# Edits to a minibinder against a bacterial NlpC/P60 domain-containing protein

Target, bacterial NlpC/P60 domain-containing protein: MRTGYDYPGWIREEALGPGDAQLPTPRDGDPVAEARSYLGAPYEWGGLTERGIDCSGLVHMAYRRVGRLVPRDADQQEAAAIEIDEAEAQPGDLVCFGEPGKANHIAFWLGEGHILHATARAGVNAVVEEPLDSVDERPMRFVRLEVF

Starting minibinder: LPLSIIIARAREVRRALREVEERRRRRYEEGDEYADEYYYEEYQYVFRLYIYFKKQLSKADRRIFRIIMRRLLRQ

Predicted starting complex, target first:
Amino acid sequence: MRTGYDYPGWIREEALGPGDAQLPTPRDGDPVAEARSYLGAPYEWGGLTERGIDCSGLVHMAYRRVGRLVPRDADQQEAAAIEIDEAEAQPGDLVCFGEPGKANHIAFWLGEGHILHATARAGVNAVVEEPLDSVDERPMRFVRLEVF
Amino acid sequence: LPLSIIIARAREVRRALREVEERRRRRYEEGDEYADEYYYEEYQYVFRLYIYFKKQLSKADRRIFRIIMRRLLRQ
């Protein structure tokens, strides 16, 4: 599906200069800020757009919109990341939920006990910022994506 | 695992990435409006290969693999 990664501003503003017209360059950007552009988007399993997006889709598209590539699925995002201690976690790191190596949910860590994620939880069903304690799924761990 | 094997696996991941980037470049040259879509989809194969090799390594060897990958991708 072609959705958020065709964002014209990303391509037109950053990708081209003299002699490098064939490939866009990564832009400096904050994946959390890009993820916030999806606030209120409905949860949709398999989704990658502001009209429907899932937990790992939010992470994937946030990175894509700043020119960085990460895996599409939560368990693969976990597998590509390194686990870190909570004390080392910085805003923009991730929290994985479910059995280690088999993450079934993932969220951006915002610091100070808060997360940004797309959730199917009853009564929410959207991209929200909320306390980490709003998520009951366990076990959980903090990870840092290592992107190419 | 011998260091030479870890290096060879890292080079295989970089080769796979270079092939994906080369296909993207050719699609741009051909005016394919979907060049970026194919790139992002094909890049998922590179991630699957990287993860496949990483999962077979001890924690110590994973650290070495990560360092080698960072060095190769900066070249």

None of these binders was made or assayed; all structures and binding effects are computed predictions.

## 1. Y40E

Variant Y40E was predicted to behave as a compromised binder. In the starting design, Y40 on the binder's second helix lay against target Y5, R64 and L69. With glutamate, the binder could not be placed reliably, possibly because a small charged group could not replace the ring's broad contact surface.

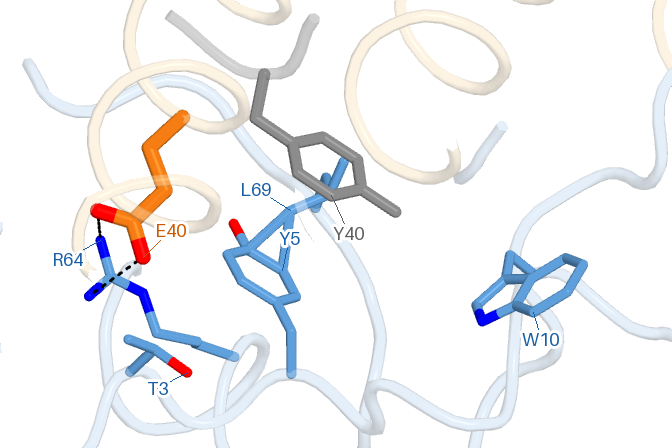
Y40E near target Y5, R64 and L69, with the old side chain gray, the new one orange and target residues blue. In every panel, a dashed line is a polar contact in that particular model; the discussion ignores those that don't recur across predictions.

## 2. Y40G

The complex bearing Y40G was predicted to be much looser than that of the parent sequence, and its geometry was uncertain. Glycine removed the side chain that had met target Y5, R64 and L69, and may also have destabilized the helix.

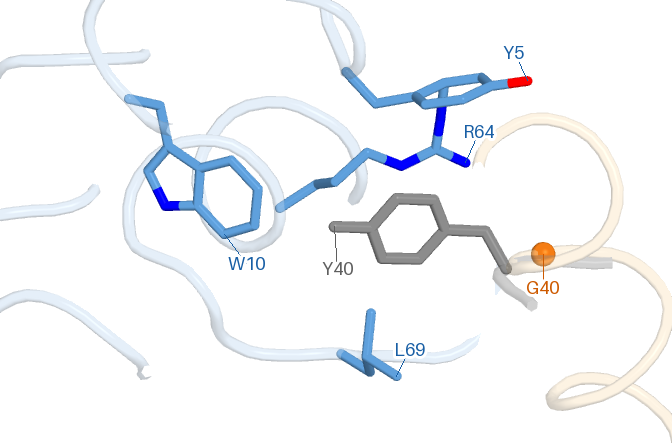
Y40G, laid onto the earlier pose, near target Y5, R64 and L69.

## 3. F47I

For F47I, the predicted binding verdict was unfavorable. Binder F47, on the second helix, had rested on a nonpolar patch formed by target L69, V70, P71 and F148. No dependable complex emerged with isoleucine, which kept the hydrophobicity but probably lacked the ring's reach.

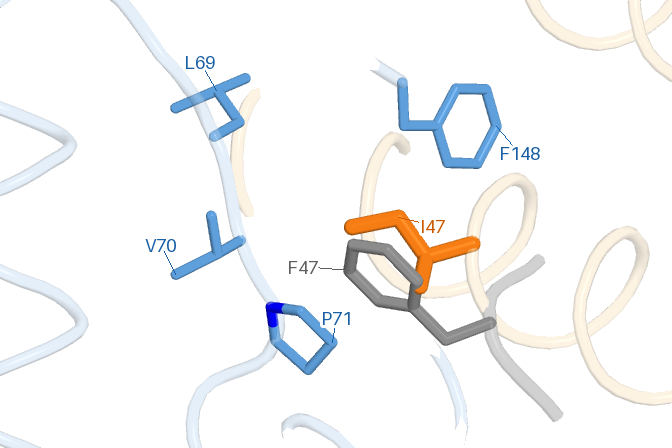
F47I near target L69, V70, P71 and F148.

## 4. Y34D

Y34D left the binder weaker in the prediction. Neither residue at this binder loop position made lasting contact with the target. The binder moved, bringing its Y28 against target A21 and its E37 into a salt bridge with target R64, but these gains did not explain the decline.

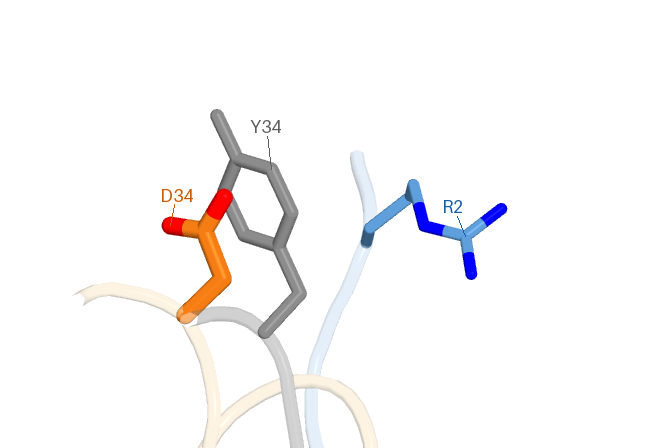
Y34D near target R2.

## 5. V13I

For the V13I variant, the modelled interface bound far worse. V13, on the binder's first helix, had only grazed target F148, and the variant had no well-defined binding position. The extra methyl group may have crowded its surroundings, though the contacts did not establish this.

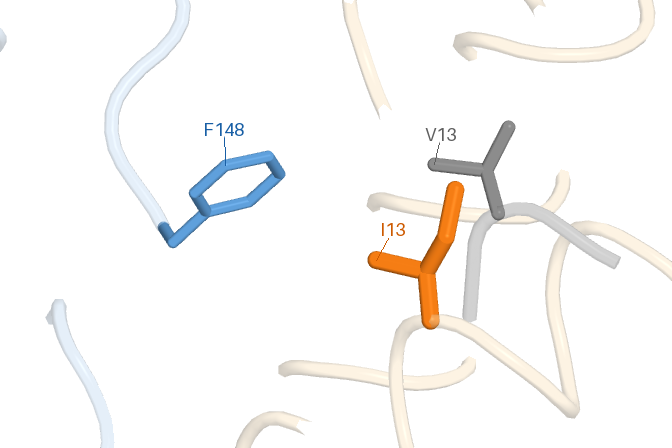
V13I near target F148.

## 6. Y40W

Variant Y40W was predicted to be a poorer binder than the parent sequence. Tyrosine's contacts with target Y5, R64 and L69 gave way to an uncertain placement. Aromatic character alone was apparently insufficient, suggesting that the site suited tyrosine's particular size and shape.

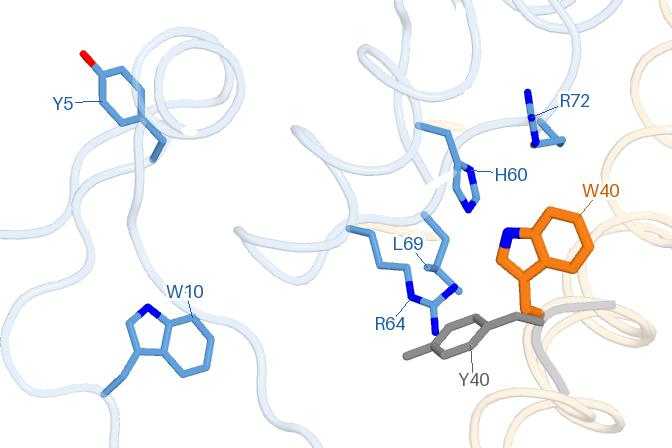
Y40W near target Y5, R64 and L69.

## 7. R48M

The complex bearing R48M was computed to be looser than that of the parent sequence. R48, on the binder's second helix, had only brushed target Q76, and the methionine variant could not be positioned reliably. A charged side chain may suit this polar edge, but so marginal a contact explained little.

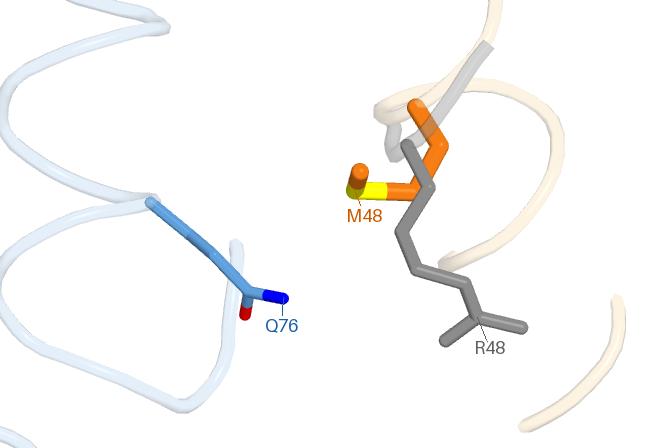
R48M near target Q76.

## 8. F47V

The predicted verdict on F47V was unfavorable, and the binding geometry remained unresolved. Like isoleucine, valine is branched close to the backbone and was probably too short to span target L69, V70, P71 and F148 as phenylalanine had.

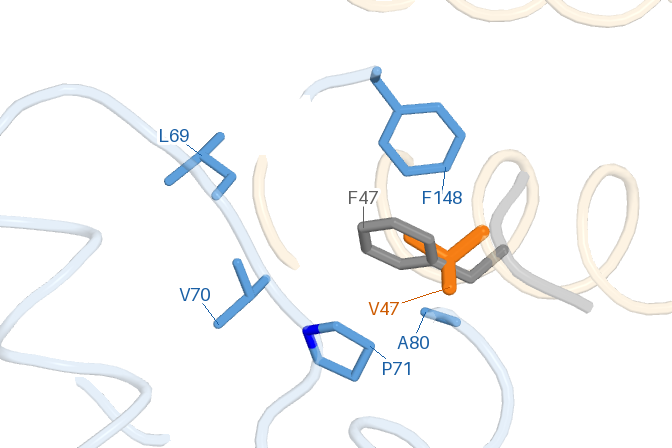
F47V near target L69, V70, P71 and F148.

## 9. Y34E

Y34E left predicted binding about equal to that of the parent sequence, which remained the starting design. The binder moved somewhat, but this loop position still had no persistent target contact. The contacts did not show why glutamate was tolerated when aspartate was not.

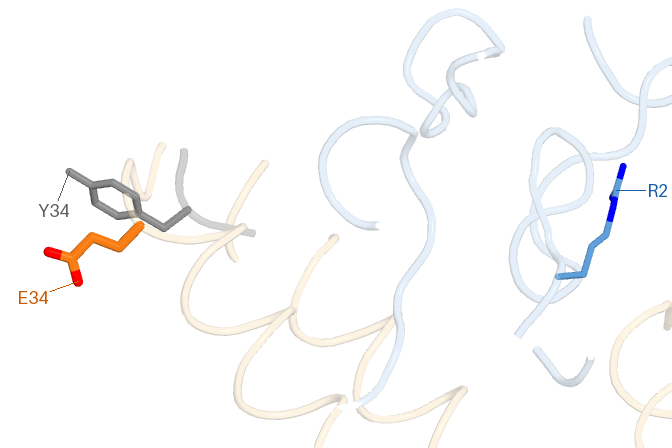
Y34E near target R2.

## 10. K54W

For the K54W variant, predicted binding was far worse, with no dependable placement on the target. K54, on the binder's second helix, had hydrogen bonded to the backbone of target A79 and A81. A flexible, positively charged amine suits carbonyls exposed at the end of a helix, and the bulky indole probably could not substitute.

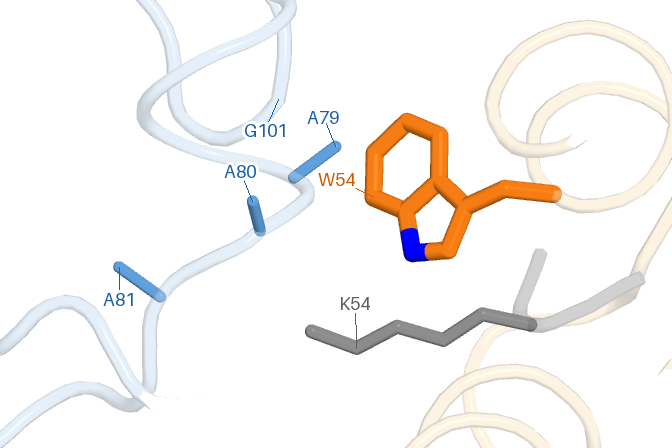
K54W near target A79, A80 and A81.

## 11. Y28L

Variant Y28L was predicted to be a greatly improved binder and became the parent sequence. Neither residue at this first-helix position contacted the target consistently. The binder settled differently: its Q44 gained a hydrogen bond to the backbone of target V70 and its F47 reached target V147, while its R66 lost close packing with target E146. The benefit was presumably indirect, perhaps through leucine's preference for helices.

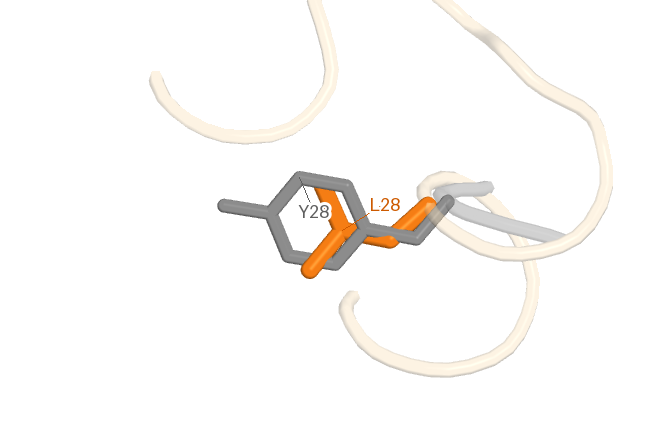
Y28L, with the old binder laid onto the new pose and no target residue close enough to draw.

## 12. Y40E on the Y28L parent

The complex with Y40E added was predicted to be looser than that of the parent sequence. The binder shifted, and E40 retained tyrosine's contacts with target R64 and L69 while forming a salt bridge with R64. That exposed charge pair apparently did not compensate for the lost ring.

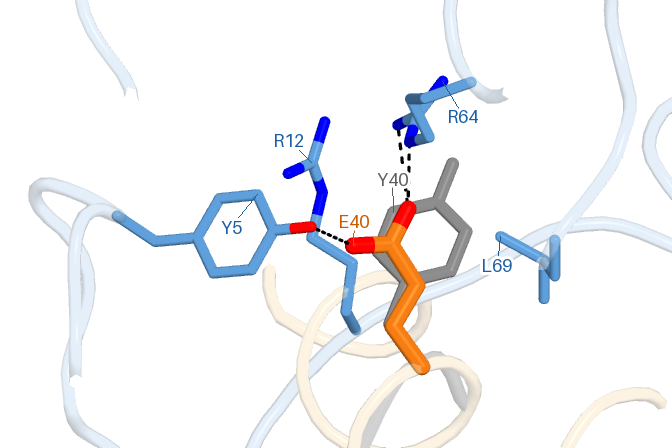
Y40E near target R64 and L69, with the old binder laid onto the new pose.

## 13. R70E

For R70E, the computed binding verdict was strongly unfavorable. R70, on the binder's third helix, had no regular target partner, whereas E70 touched target V147 in a different binding orientation. The charge reversal may have caused repulsion from neighboring target E146.

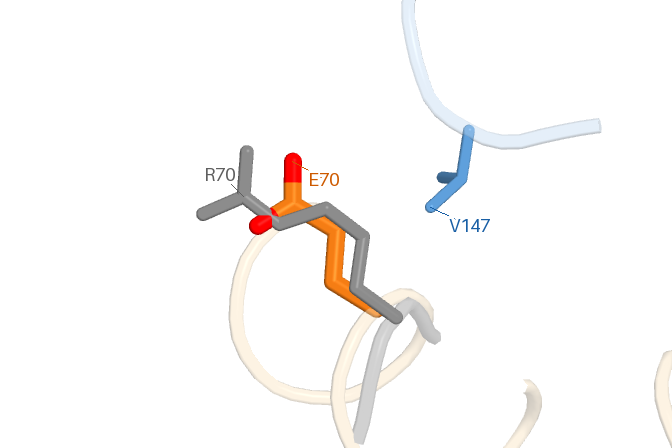
R70E near target V147, with the old binder laid onto the new pose.

## 14. L17R

L17R left the binder stronger in the prediction, and Y28L/L17R became the parent sequence. Neither residue at this first-helix position held a target contact, but the binder moved and its R70 formed a salt bridge with target E146. Added positive charge may have suited the acidic target.

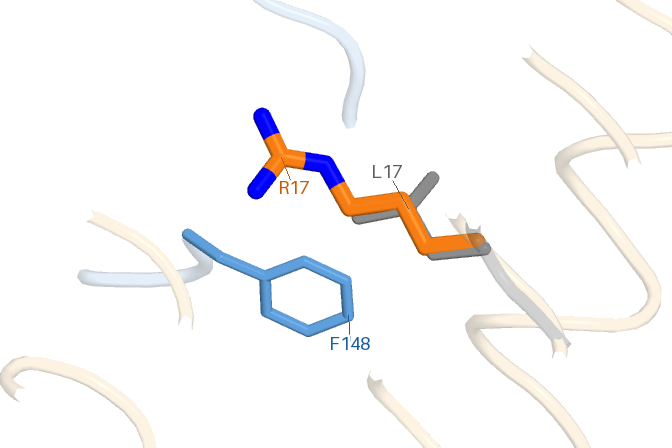
L17R near target F148, with the old binder laid onto the new pose.

## 15. Y40E on the Y28L/L17R parent

With Y40E, the modelled interface bound far worse than that of the parent sequence. E40 again kept the contacts with target R64 and L69 and paired with the charge of R64. The binder shifted, however, and its R70 lost the salt bridge to target E146, which may have compounded the loss of the ring.

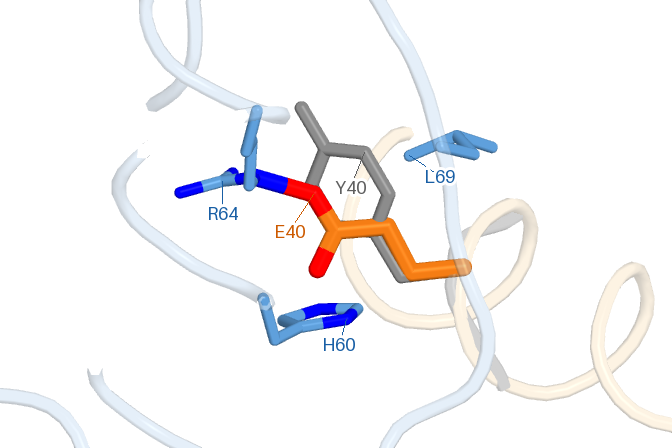
Y40E near target H60, R64 and L69, with the old binder laid onto the new pose.

## 16. F47W

Variant F47W was predicted to be an improved binder, making Y28L/L17R/F47W the parent sequence. Phenylalanine had contacted target L69, V70, P71, V147 and F148. In a new binding orientation, tryptophan kept the contacts with V70, P71, V147 and F148, reached A80 and hydrogen bonded to the L69 backbone. Given the isoleucine and valine results, this patch appeared to favor a large aromatic, with the indole NH adding a polar anchor.

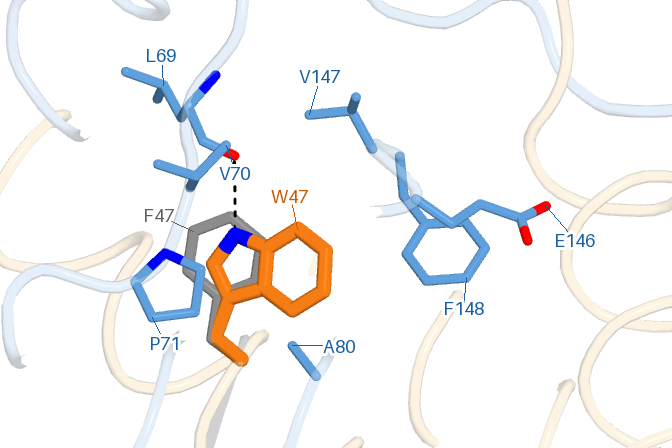
F47W near target L69, V70, P71, A80, V147 and F148, with the old binder laid onto the new pose.

## 17. Q75L

The complex bearing Q75L was predicted to be about as tight as that of the parent sequence, which was retained. The binder's terminal glutamine had skimmed target E14 and Q22, whereas leucine lay against target F148. The binder moved, its V13 also met F148, and its R11 and R14 hydrogen bonded to the backbone of target L16 and P18, respectively. These additions brought no evident net benefit.

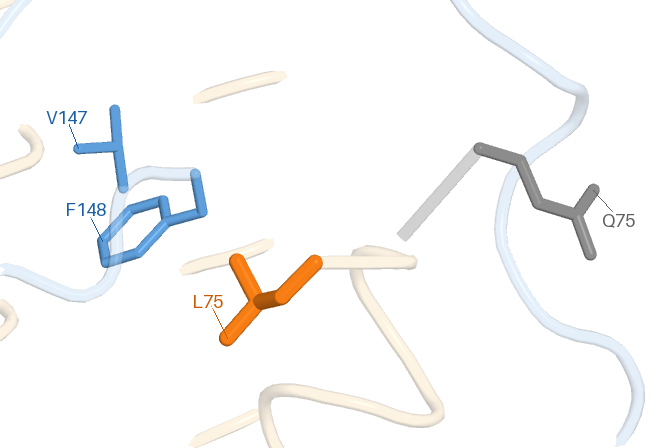
Q75L near target V147 and F148, with the old binder laid onto the new pose.

## 18. R74A

The predicted verdict on R74A was neutral, and the edit was not carried forward. R74, in the binder's tail, had made only glancing contact with target G19, D20 and Q22, and alanine made none that persisted. The binder shifted and its K54 lost a hydrogen bond to the backbone of target A80, apparently at little cost.

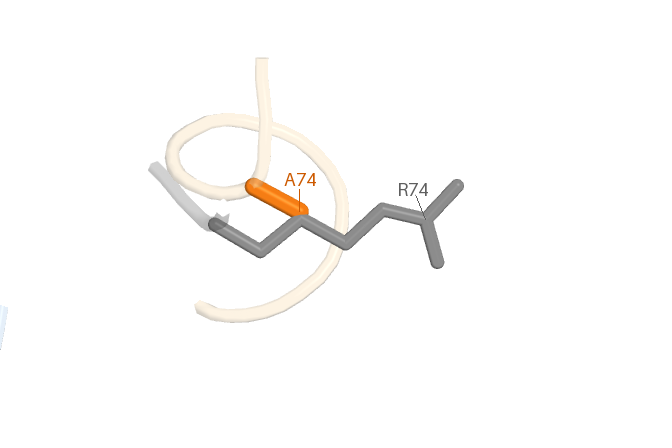
R74A, with the old binder laid onto the new pose and no target residue close enough to draw.

## 19. R17Y

R17Y left the binder much weaker in the prediction. In the parent sequence, R17 had come to form a salt bridge with target D20; tyrosine instead lay against target L23 and F148. As the binder moved, its V13 and V46 met target F148 and its Y50 met target V147. However, binder Y40 left target R64, and binder Y43 and Q44 lost hydrogen bonds to the backbone of target F148 and V70, respectively. The new nonpolar contacts apparently could not offset these losses.

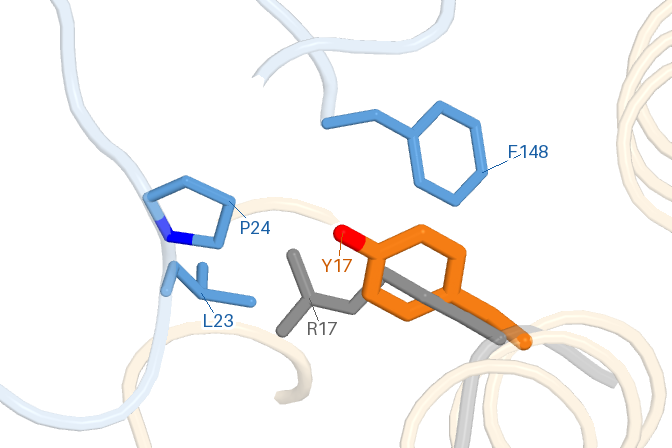
R17Y near target L23, P24 and F148, with the old binder laid onto the new pose.

## Final design and target preferences

The best design, Y28L/L17R/F47W, had a confidently modelled interface and was predicted to bind far better than the start.

Final sequence: LPLSIIIARAREVRRARREVEERRRRRLEEGDEYADEYYYEEYQYVWRLYIYFKKQLSKADRRIFRIIMRRLLRQ

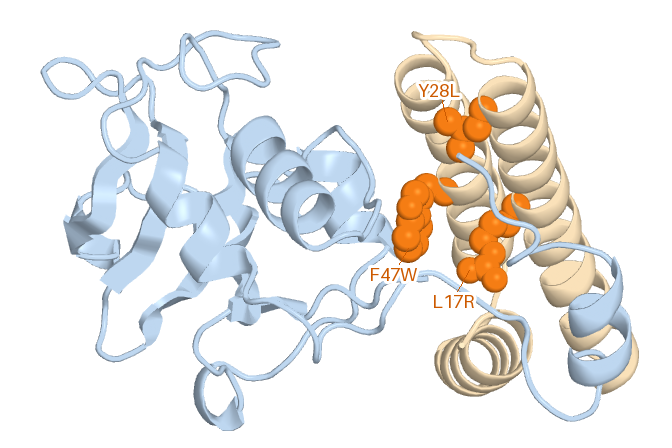
The final complex, with the target pale blue, the binder pale orange and side chains that differ from the start as orange spheres.

The predictions favored an interface centered on the binder's second helix. Position 47 called for a large aromatic over target V70, P71, A80, V147 and F148, with tryptophan the best tried. Tyrosine was preferred at binder position 40, against target R64, and lysine over tryptophan at 54, beside the backbone of target A79 to A81. Binder Y43 and Q44 supplied further hydrogen bonds to the target backbone, while binder Y39, Y50, I51, M69 and L73 covered the surrounding surface, although none of these was varied.

At the edges, the models favored positive charge, with binder R14, R17 and R18 facing target D20, and binder R66 and R70 facing target E146. Leucine was favored at binder position 28 despite lying outside the interface, and the tail edits at 74 and 75 made little difference.

The predictions argued against short branched residues at binder position 47, glutamate, glycine or tryptophan at 40, an acid at 70, and tyrosine in place of R17, as well as V13I, R48M and Y34D. Extra contacts alone did not ensure better predicted binding, particularly when existing polar anchors were lost.